# Nanobody design against a Desulfovibrionaceae carrier domain-containing protein

The target is a carrier domain-containing protein from Desulfovibrionaceae.

Target sequence: MEKIVNKILAEYAELGADFDNSTPFIELGGWDSLKHVRFILDLEKELKIRMTPEQLIACTSVENTISAIKL

Starting nanobody, numbered sequentially like the target: EVQLQASGGGLVQAGGSLRLSCAASGRTLRNKFMAWFRQAPGKEREFVTAIYEFLGIKSYTDSVKGRFTISRDNAKNTVYLEMNSLKPEDTAVYYCATPRNPPSLYFRDEGAYDYWGQGTQVTVSS

The predicted pose of the binder on its target:
Amino acid sequence: MEKIVNKILAEYAELGADFDNSTPFIELGGWDSLKHVRFILDLEKELKIRMTPEQLIACTSVENTISAIKL
Amino acid sequence: EVQLQASGGGLVQAGGSLRLSCAASGRTLRNKFMAWFRQAPGKEREFVTAIYEFLGIKSYTDSVKGRFTISRDNAKNTVYLEMNSLKPEDTAVYYCATPRNPPSLYFRDEGAYDYWGQGTQVTVSS
Repeated sequence: MEKIVNKILAEYAELGADFDNSTPFIELGGWDSLKHVRFILDLEKELKIRMTPEQLIACTSVENTISAIKL
Repeated sequence: EVQLQASGGGLVQAGGSLRLSCAASGRTLRNKFMAWFRQAPGKEREFVTAIYEFLGIKSYTDSVKGRFTISRDNAKNTVYLEMNSLKPEDTAVYYCATPRNPPSLYFRDEGAYDYWGQGTQVTVSS
């Protein structure tokens, strides 16, 4: 799970040396709402899932995203 | 710090409508997340609705779905709660709130919120 999330995330942002699973996506350089939407769509496609609005709201870091998916 | 000002409350008959506003000022929060809670007399504060403005994603508690709409004016740093088909059980003080950190699955818990506005009273008569 973590590897999949990080692989997709790297398509839209550079993950610096101080990046970890708790880093808010909005702190990533160049992150914007379009990249966030594309990240979500790629993730849903890869995992073959459709997230609820509540799950989508929680996709704010790698760890929060993993927690949201497991529900 | 962040300061929140809720307004637009009042007295309305059942079936009526009101529009609440929550204006934010002070330090800009990167999370762009705002929620409405309400507290009826003698009851605990409960989650009503939230918007993650960054994505335009909204969440509503079941009892208000289809009747309440949360929205945001990007230019004014203001969140609105449009309340339609009001019922006496909607009578409460309505509070807006925002967290310091990006939201998690626990965003419906009042403990997830660090900044709270003063409330605005909504009274729905039968």

All structures and outcomes here come from comparing computed models of the complex, and none is measured.

## 1. p.Leu55Ile

Predicted binding by the p.Leu55Ile mutant surpasses that of the parent, which here is the starting nanobody. Binder residue 55 sits in CDR2 and rests against His36, on a helix of the target, both as leucine and as isoleucine.

The two side chains are equally large and nonpolar, but isoleucine branches closer to the backbone. That shape may fit the helix better or steady the loop, although the unchanged contact does not explain the gain. Ile55 is carried forward.

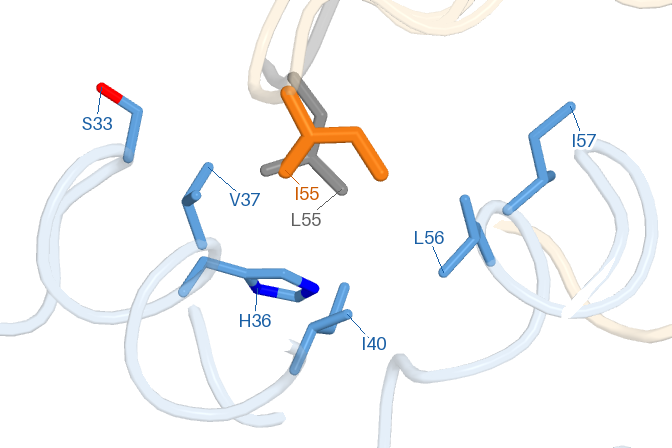
Close-up of p.Leu55Ile with target Ser33, His36, Val37, Ile40, Leu56 and Ile57, showing the old side chain in gray, the new one in orange and target residues in blue. Dashes in these pictures mark polar contacts in a single prediction; some don't hold up in repeat predictions, and the text doesn't count them.

## 2. p.Lys32Tyr

When p.Lys32Tyr is applied, the model indicates that binding should weaken. The binder's Lys32, in CDR1, has no consistent partner on the target, whereas tyrosine reaches target Ile26.

An aromatic ring is a reasonable neighbor for isoleucine, so the new contact does not account for the decline. Touching more of the target is not enough to improve this design, and the parent keeps Lys32.

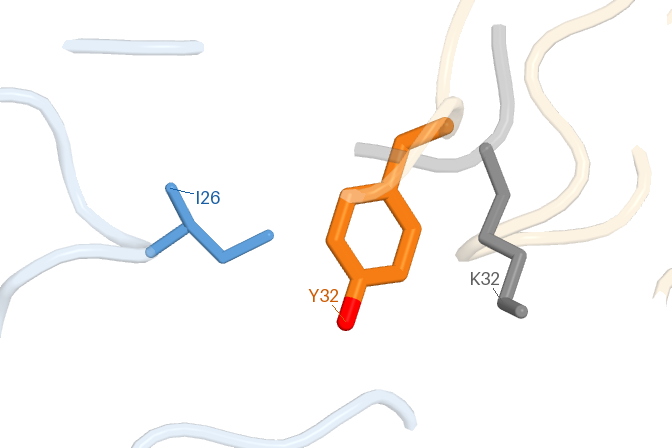
Close-up of p.Lys32Tyr with target Ile26.

## 3. p.Ser104Pro

For p.Ser104Pro, the model expects binding to fall sharply. Ser104, in the binder's CDR3, only grazes target Ala58 and Asn64. With proline there, the nanobody cannot be placed reliably on the target.

Such light contacts are unlikely to explain so large a loss. Proline restricts the backbone and removes its amide hydrogen, and here it directly follows the binder's Pro102 and Pro103. A third proline may force this stretch out of the shape that fits the target. Ser104 stays.

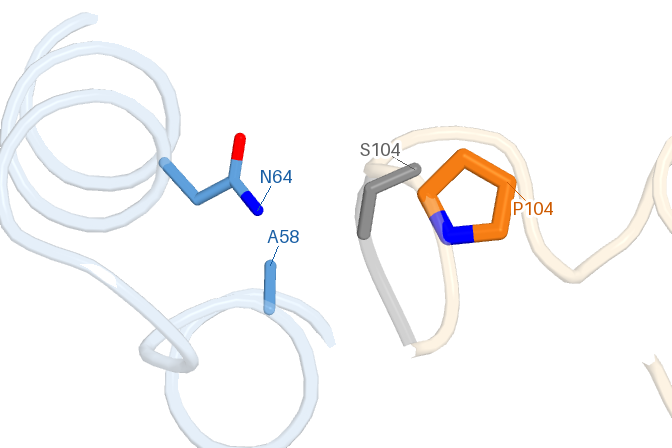
Close-up of p.Ser104Pro with target Ala58 and Asn64.

## 4. p.Pro102Trp

Relative to the parent, p.Pro102Trp is predicted to bind worse. The binder's Pro102, in CDR3, lies against Pro24 and Thr60, both in loops of the target. Tryptophan keeps these partners and adds target Ile26, while binder Arg30 gains a salt bridge to target Glu27.

However, the backbone of binder Pro103 loses its hydrogen bond to target Thr60. A plausible reading is that exchanging a compact, rigid residue for a bulky one disturbs how the loop sits on Thr60, at a cost the new contacts do not repay. The mutation is dropped.

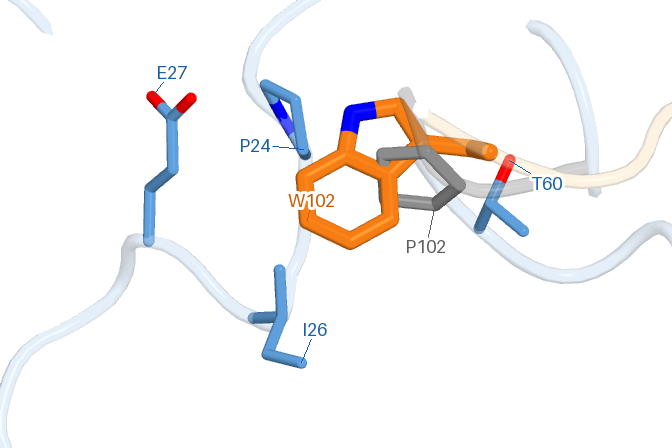
Close-up of p.Pro102Trp with target Pro24, Ile26, Glu27 and Thr60.

## 5. p.Arg108Asn

With p.Arg108Asn in place, the binder is expected to hold the target about as well as the parent does. Arg108, in the binder's CDR3, forms a salt bridge with target Glu54. Asparagine is shorter and uncharged, and it makes no lasting contact.

The salt bridge therefore seems to contribute little, as is common for charge pairs that compete with water. Target Glu54 also has other partners in binder Ser59 and Phe107. With nothing gained, the parent retains Arg108.

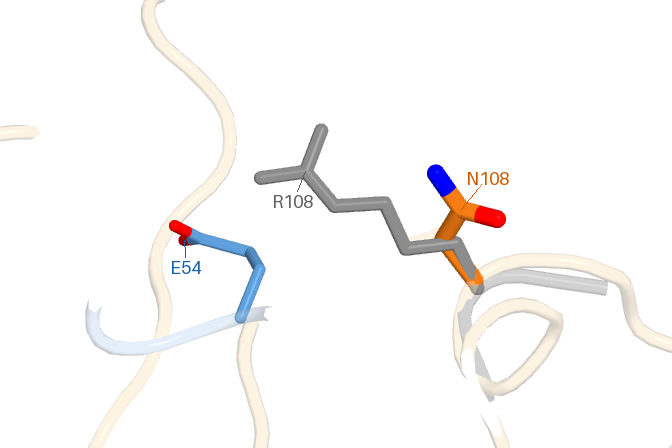
Close-up of p.Arg108Asn with target Glu54.

## 6. p.Arg30Lys/p.Ser59Trp/p.Leu105Glu/p.Phe107Ala

The combination p.Arg30Lys/p.Ser59Trp/p.Leu105Glu/p.Phe107Ala strongly disfavors binding in the model. No dependable arrangement of the complex emerges, so only the parent's contacts can be examined.

There, binder Arg30 in CDR1 leans on target Ile26 and hydrogen-bonds to its backbone. Binder Ser59 in CDR2 touches and hydrogen-bonds to target Glu54. In CDR3, Leu105 covers target Ala58, Ala68 and Leu71, and Phe107 lies against target Glu54 and Ile57.

Each mutation carries a risk. Lysine has fewer hydrogen-bonding options than arginine, tryptophan may crowd the serine's site, glutamate brings charge to a nonpolar patch, and alanine removes an aromatic ring. The loss cannot be assigned to any one of them, and none is kept.

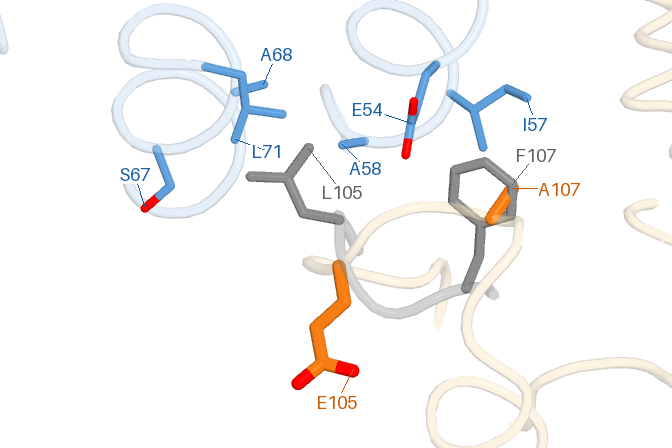
Close-up of p.Leu105Glu/p.Phe107Ala with target Glu54, Ile57, Ala58, Ser67, Ala68 and Leu71.

## 7. p.Leu105Pro

Modelled binding by the p.Leu105Pro mutant far exceeds that of the parent. In CDR3, the binder's Leu105 reaches target Ala58, Ala68 and Leu71. Proline keeps Ala58 and exchanges the other two for Asn64 and Ser67, also on the target's helical surface.

Since the gain comes with less nonpolar bulk, shape is the likelier cause. The compact ring may sit closer to the helices while fixing the loop in a useful conformation. The contrast with p.Ser104Pro, one residue away, shows how much the effect of proline depends on position. Pro105 joins Ile55 in the parent.

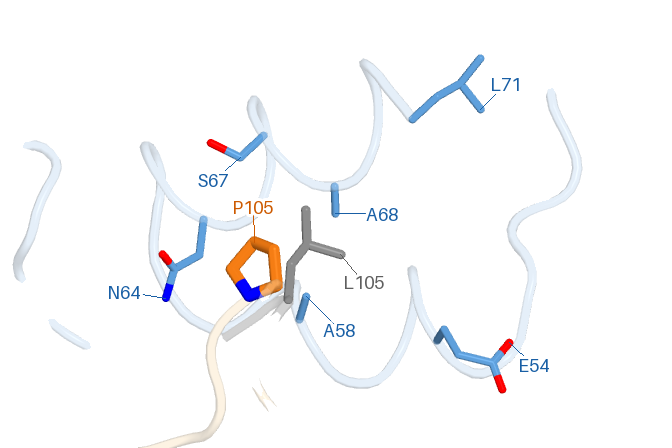
Close-up of p.Leu105Pro with target Glu54, Ala58, Asn64, Ser67, Ala68 and Leu71.

## 8. p.Phe33Tyr

Once p.Phe33Tyr is introduced, the predicted grip on the target weakens greatly. Binder residue 33, in CDR1, meets target Ile57 with either ring. Elsewhere, binder Ser59 no longer presses against target Glu54, and binder Pro103 comes away from target Ile57.

Tyrosine differs by a single hydroxyl group. The site may have neither room nor a polar partner for it, so that CDR2 and CDR3 both shift in response. Phe33 is retained.

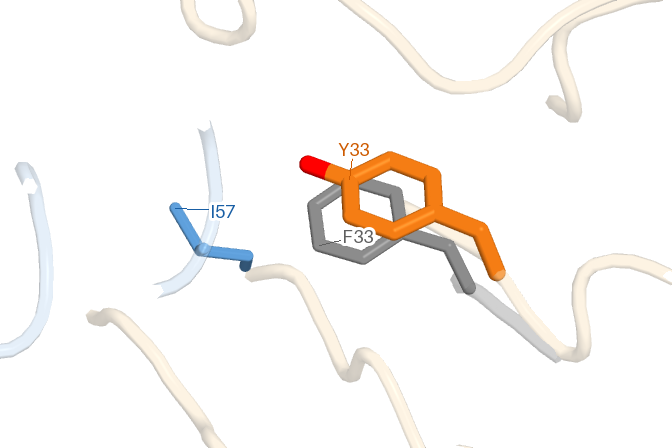
Close-up of p.Phe33Tyr with target Ile57.

## 9. p.Phe33Lys

For p.Phe33Lys, a steep drop in binding is expected. A flexible, charged chain replaces the binder ring that rests on target Ile57, and the model no longer settles on a trustworthy complex.

Tyrosine and lysine differ greatly in shape, but both bring a polar tip to this hydrophobic contact. Together they suggest that the position needs a fully nonpolar side chain. The parent again keeps Phe33.

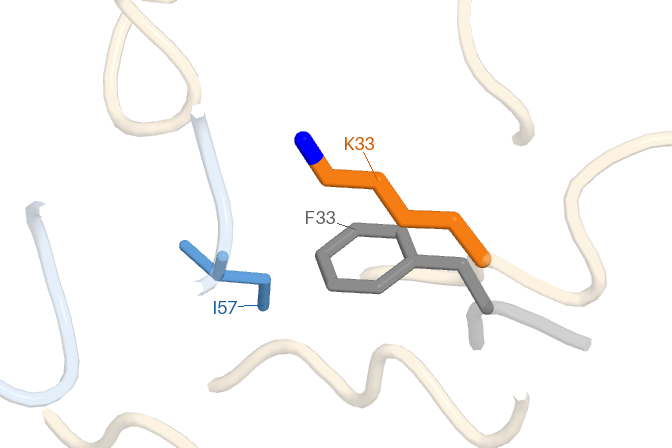
Close-up of p.Phe33Lys with target Ile57.

## 10. p.Pro102Trp

Relative to the parent, which now carries Pro105, p.Pro102Trp is predicted to bind far worse. The binder's Pro102 touches target Pro24 and Thr60. Tryptophan keeps Pro24 and reaches Ile26, but this time it loses Thr60 itself. Binder Ile57 picks up a contact with target Leu56.

In both backgrounds, tryptophan gains target Ile26 while an interaction with Thr60 disappears. This supports the inference that seating CDR3 on Thr60 matters more than extending its reach. The larger penalty might reflect a stiffer loop that adapts less easily. Pro102 stays.

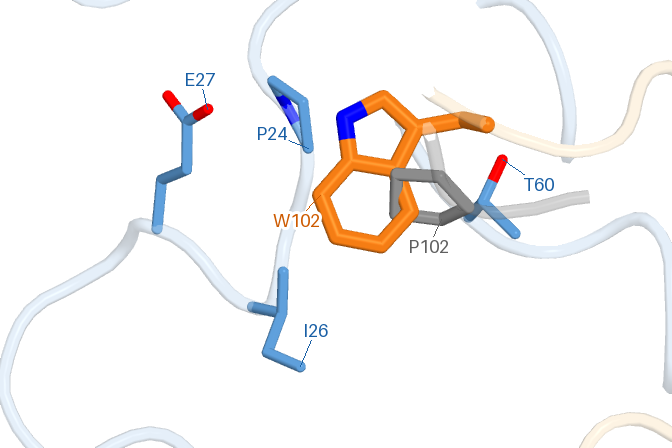
Close-up of p.Pro102Trp with target Pro24, Ile26, Glu27 and Thr60.

## 11. p.Lys32Tyr

With p.Lys32Tyr placed in the current parent, computed binding is about the same. As in mutant 2, a binder lysine with no regular partner becomes a tyrosine lying against target Ile26.

The same contact thus accompanies a loss before Pro105 is present and a neutral result afterward. The effect appears to depend on the rest of the binder, in a way the contacts do not reveal. The parent is unchanged.

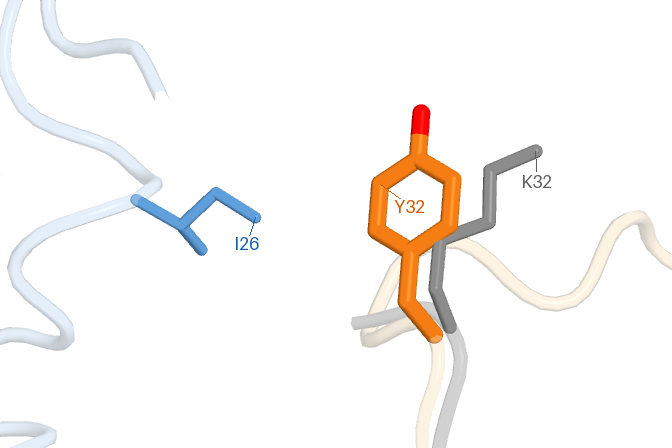
Close-up of p.Lys32Tyr with target Ile26.

## 12. p.Lys32Tyr/p.Ile57Val/p.Asn101Gly/p.Asp109Arg

Taken together, p.Lys32Tyr/p.Ile57Val/p.Asn101Gly/p.Asp109Arg favors binding in the prediction. Binder Tyr32 again reaches target Ile26. In CDR2, the binder's Ile57 touches target Pro53 and Ile57, and the smaller valine keeps both while adding target Leu56. Binder residues 101 and 109, in CDR3, make no sustained contact before or after.

Nearby, binder Phe54 gains a backbone hydrogen bond to target Ser33, and binder Ile55 gains contact with target Leu56. Valine may let CDR2 settle closer, glycine may ease the CDR3 backbone, and arginine may suit the target's net negative charge.

Tyr32 alone is neutral in this parent, so the gain probably needs at least one of the other mutations, but none is isolated. All four are carried forward.

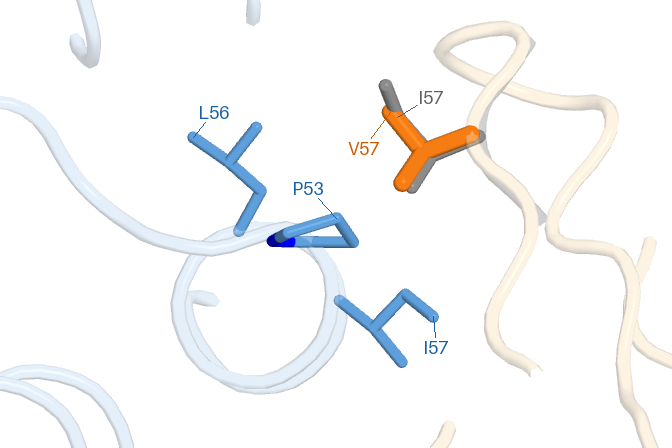
Close-up of p.Ile57Val with target Pro53, Leu56 and Ile57.

## 13. p.Gly111Glu

Predicted binding by the p.Gly111Glu mutant resembles that of the parent. Binder residue 111, in CDR3, stays clear of the target as either glycine or glutamate, which probably explains why the added size and charge are tolerated.

The salt bridge from binder Arg108 to target Glu54, absent in this parent, reappears without a clear benefit. That agrees with the neutral result of removing it in mutant 5. Gly111 is kept.

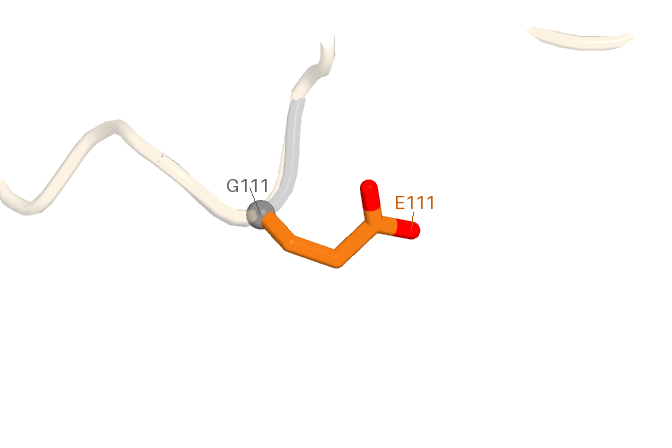
Close-up of p.Gly111Glu, with no target residue near enough to be drawn.

## 14. p.Phe54Gln

When p.Phe54Gln is applied, binding is expected to weaken severely. The binder's Phe54, in CDR2, nestles among target Ile26, Trp31, Asp32, Ser33 and His36, with a backbone hydrogen bond to Ser33. The glutamine mutant has no convincing position on the target.

A broad, rigid ring can fill this site between the target's loop and helices while meeting the aromatic Trp31 and His36. A flexible, polar side chain probably cannot supply the same surface. Phe54 remains.

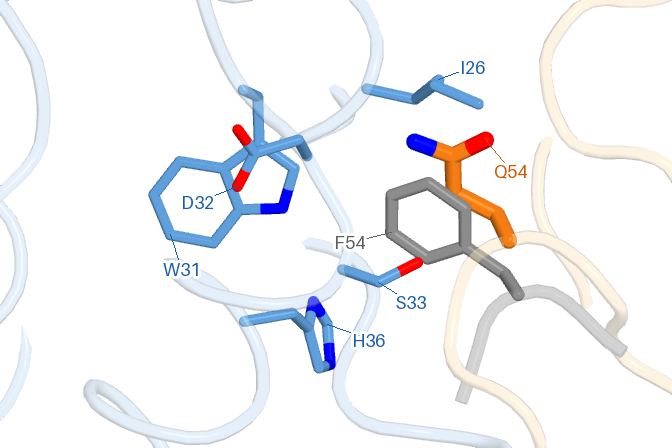
Close-up of p.Phe54Gln with target Ile26, Trp31, Asp32, Ser33 and His36.

## 15. p.Glu53Trp

For p.Glu53Trp, the model expects binding to rise. Binder residue 53 lies in CDR2 between Tyr52 and Phe54, both of which touch the target, but neither glutamate nor tryptophan makes a stable contact of its own.

Direct contacts therefore do not explain the gain. Removing a negative charge may reduce repulsion from an acidic target, or tryptophan may brace the loop that presents Phe54. Trp53 enters the parent.

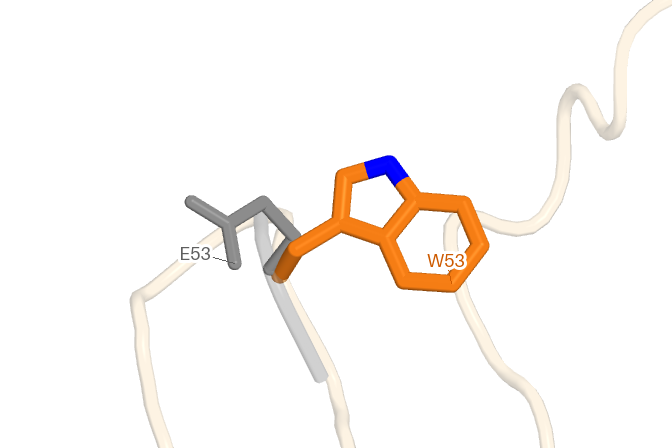
Close-up of p.Glu53Trp, with no target residue near enough to be drawn.

## 16. p.Phe54Ser

Relative to the parent, p.Phe54Ser is predicted to bind much worse. The binder's Phe54 engages target Ile26, Trp31, Asp32, Ser33 and His36, whereas serine only brushes Ser33. Binder Tyr52 gains contact with target His36 and the Arg108 salt bridge to target Glu54 returns, but these do not compensate.

Both polar replacements at this position, one long and one short, fare very poorly. The site most likely depends on being filled by a large nonpolar group. Phe54 is retained.

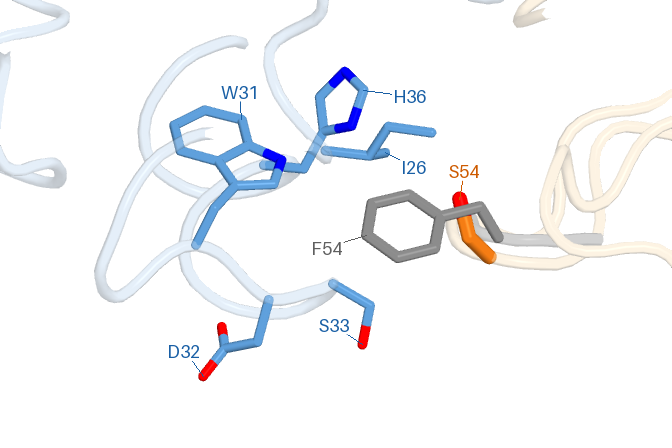
Close-up of p.Phe54Ser with target Ile26, Trp31, Asp32, Ser33 and His36.

## The resulting design and what the target wants

The best design overall is mutant 15, which differs from the start by p.Lys32Tyr/p.Glu53Trp/p.Leu55Ile/p.Ile57Val/p.Asn101Gly/p.Leu105Pro/p.Asp109Arg. It is predicted to bind far better than the starting nanobody, and its interface is modelled with confidence.

Final sequence: EVQLQASGGGLVQAGGSLRLSCAASGRTLRNYFMAWFRQAPGKEREFVTAIYWFIGVKSYTDSVKGRFTISRDNAKNTVYLEMNSLKPEDTAVYYCATPRGPPSPYFRREGAYDYWGQGTQVTVSS

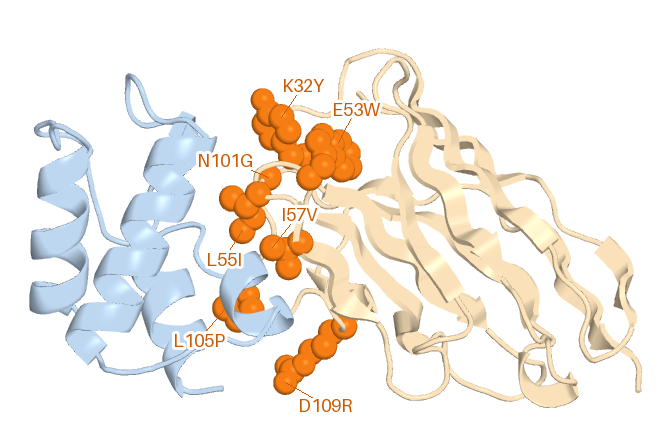
The whole final complex, with the target in pale blue, the binder in pale orange and the side chains that differ from the start as orange spheres.

The predictions favor two phenylalanine anchors on the binder. Phe54 fills the site around target Ile26, Trp31 and His36. Phe33 rests on target Ile57, a hub also contacted by binder Tyr52, Val57, Pro103 and Phe107. Beside these anchors, branched nonpolar residues suit CDR2: Ile55 meets target His36, Val37 and Leu56, while Val57, adopted only in combination, meets target Pro53, Leu56 and Ile57.

In CDR3, the models favor compact, rigid side chains. Pro102 and Pro103 sit on target Thr60, with a backbone hydrogen bond from Pro103, and Pro105 lies against target Ala58, Asn64 and Ser67. Target Glu54 is met by the binder's Ser59 hydrogen bond and Phe107 ring, neither tested alone, while the Arg108 salt bridge appears dispensable. Tryptophan is preferred to glutamate at binder position 53 despite making no direct contact.

The predictions argue against polar side chains at binder positions 33 and 54, proline at 104, and bulk at 102 that trades the hold on target Thr60 for new contacts.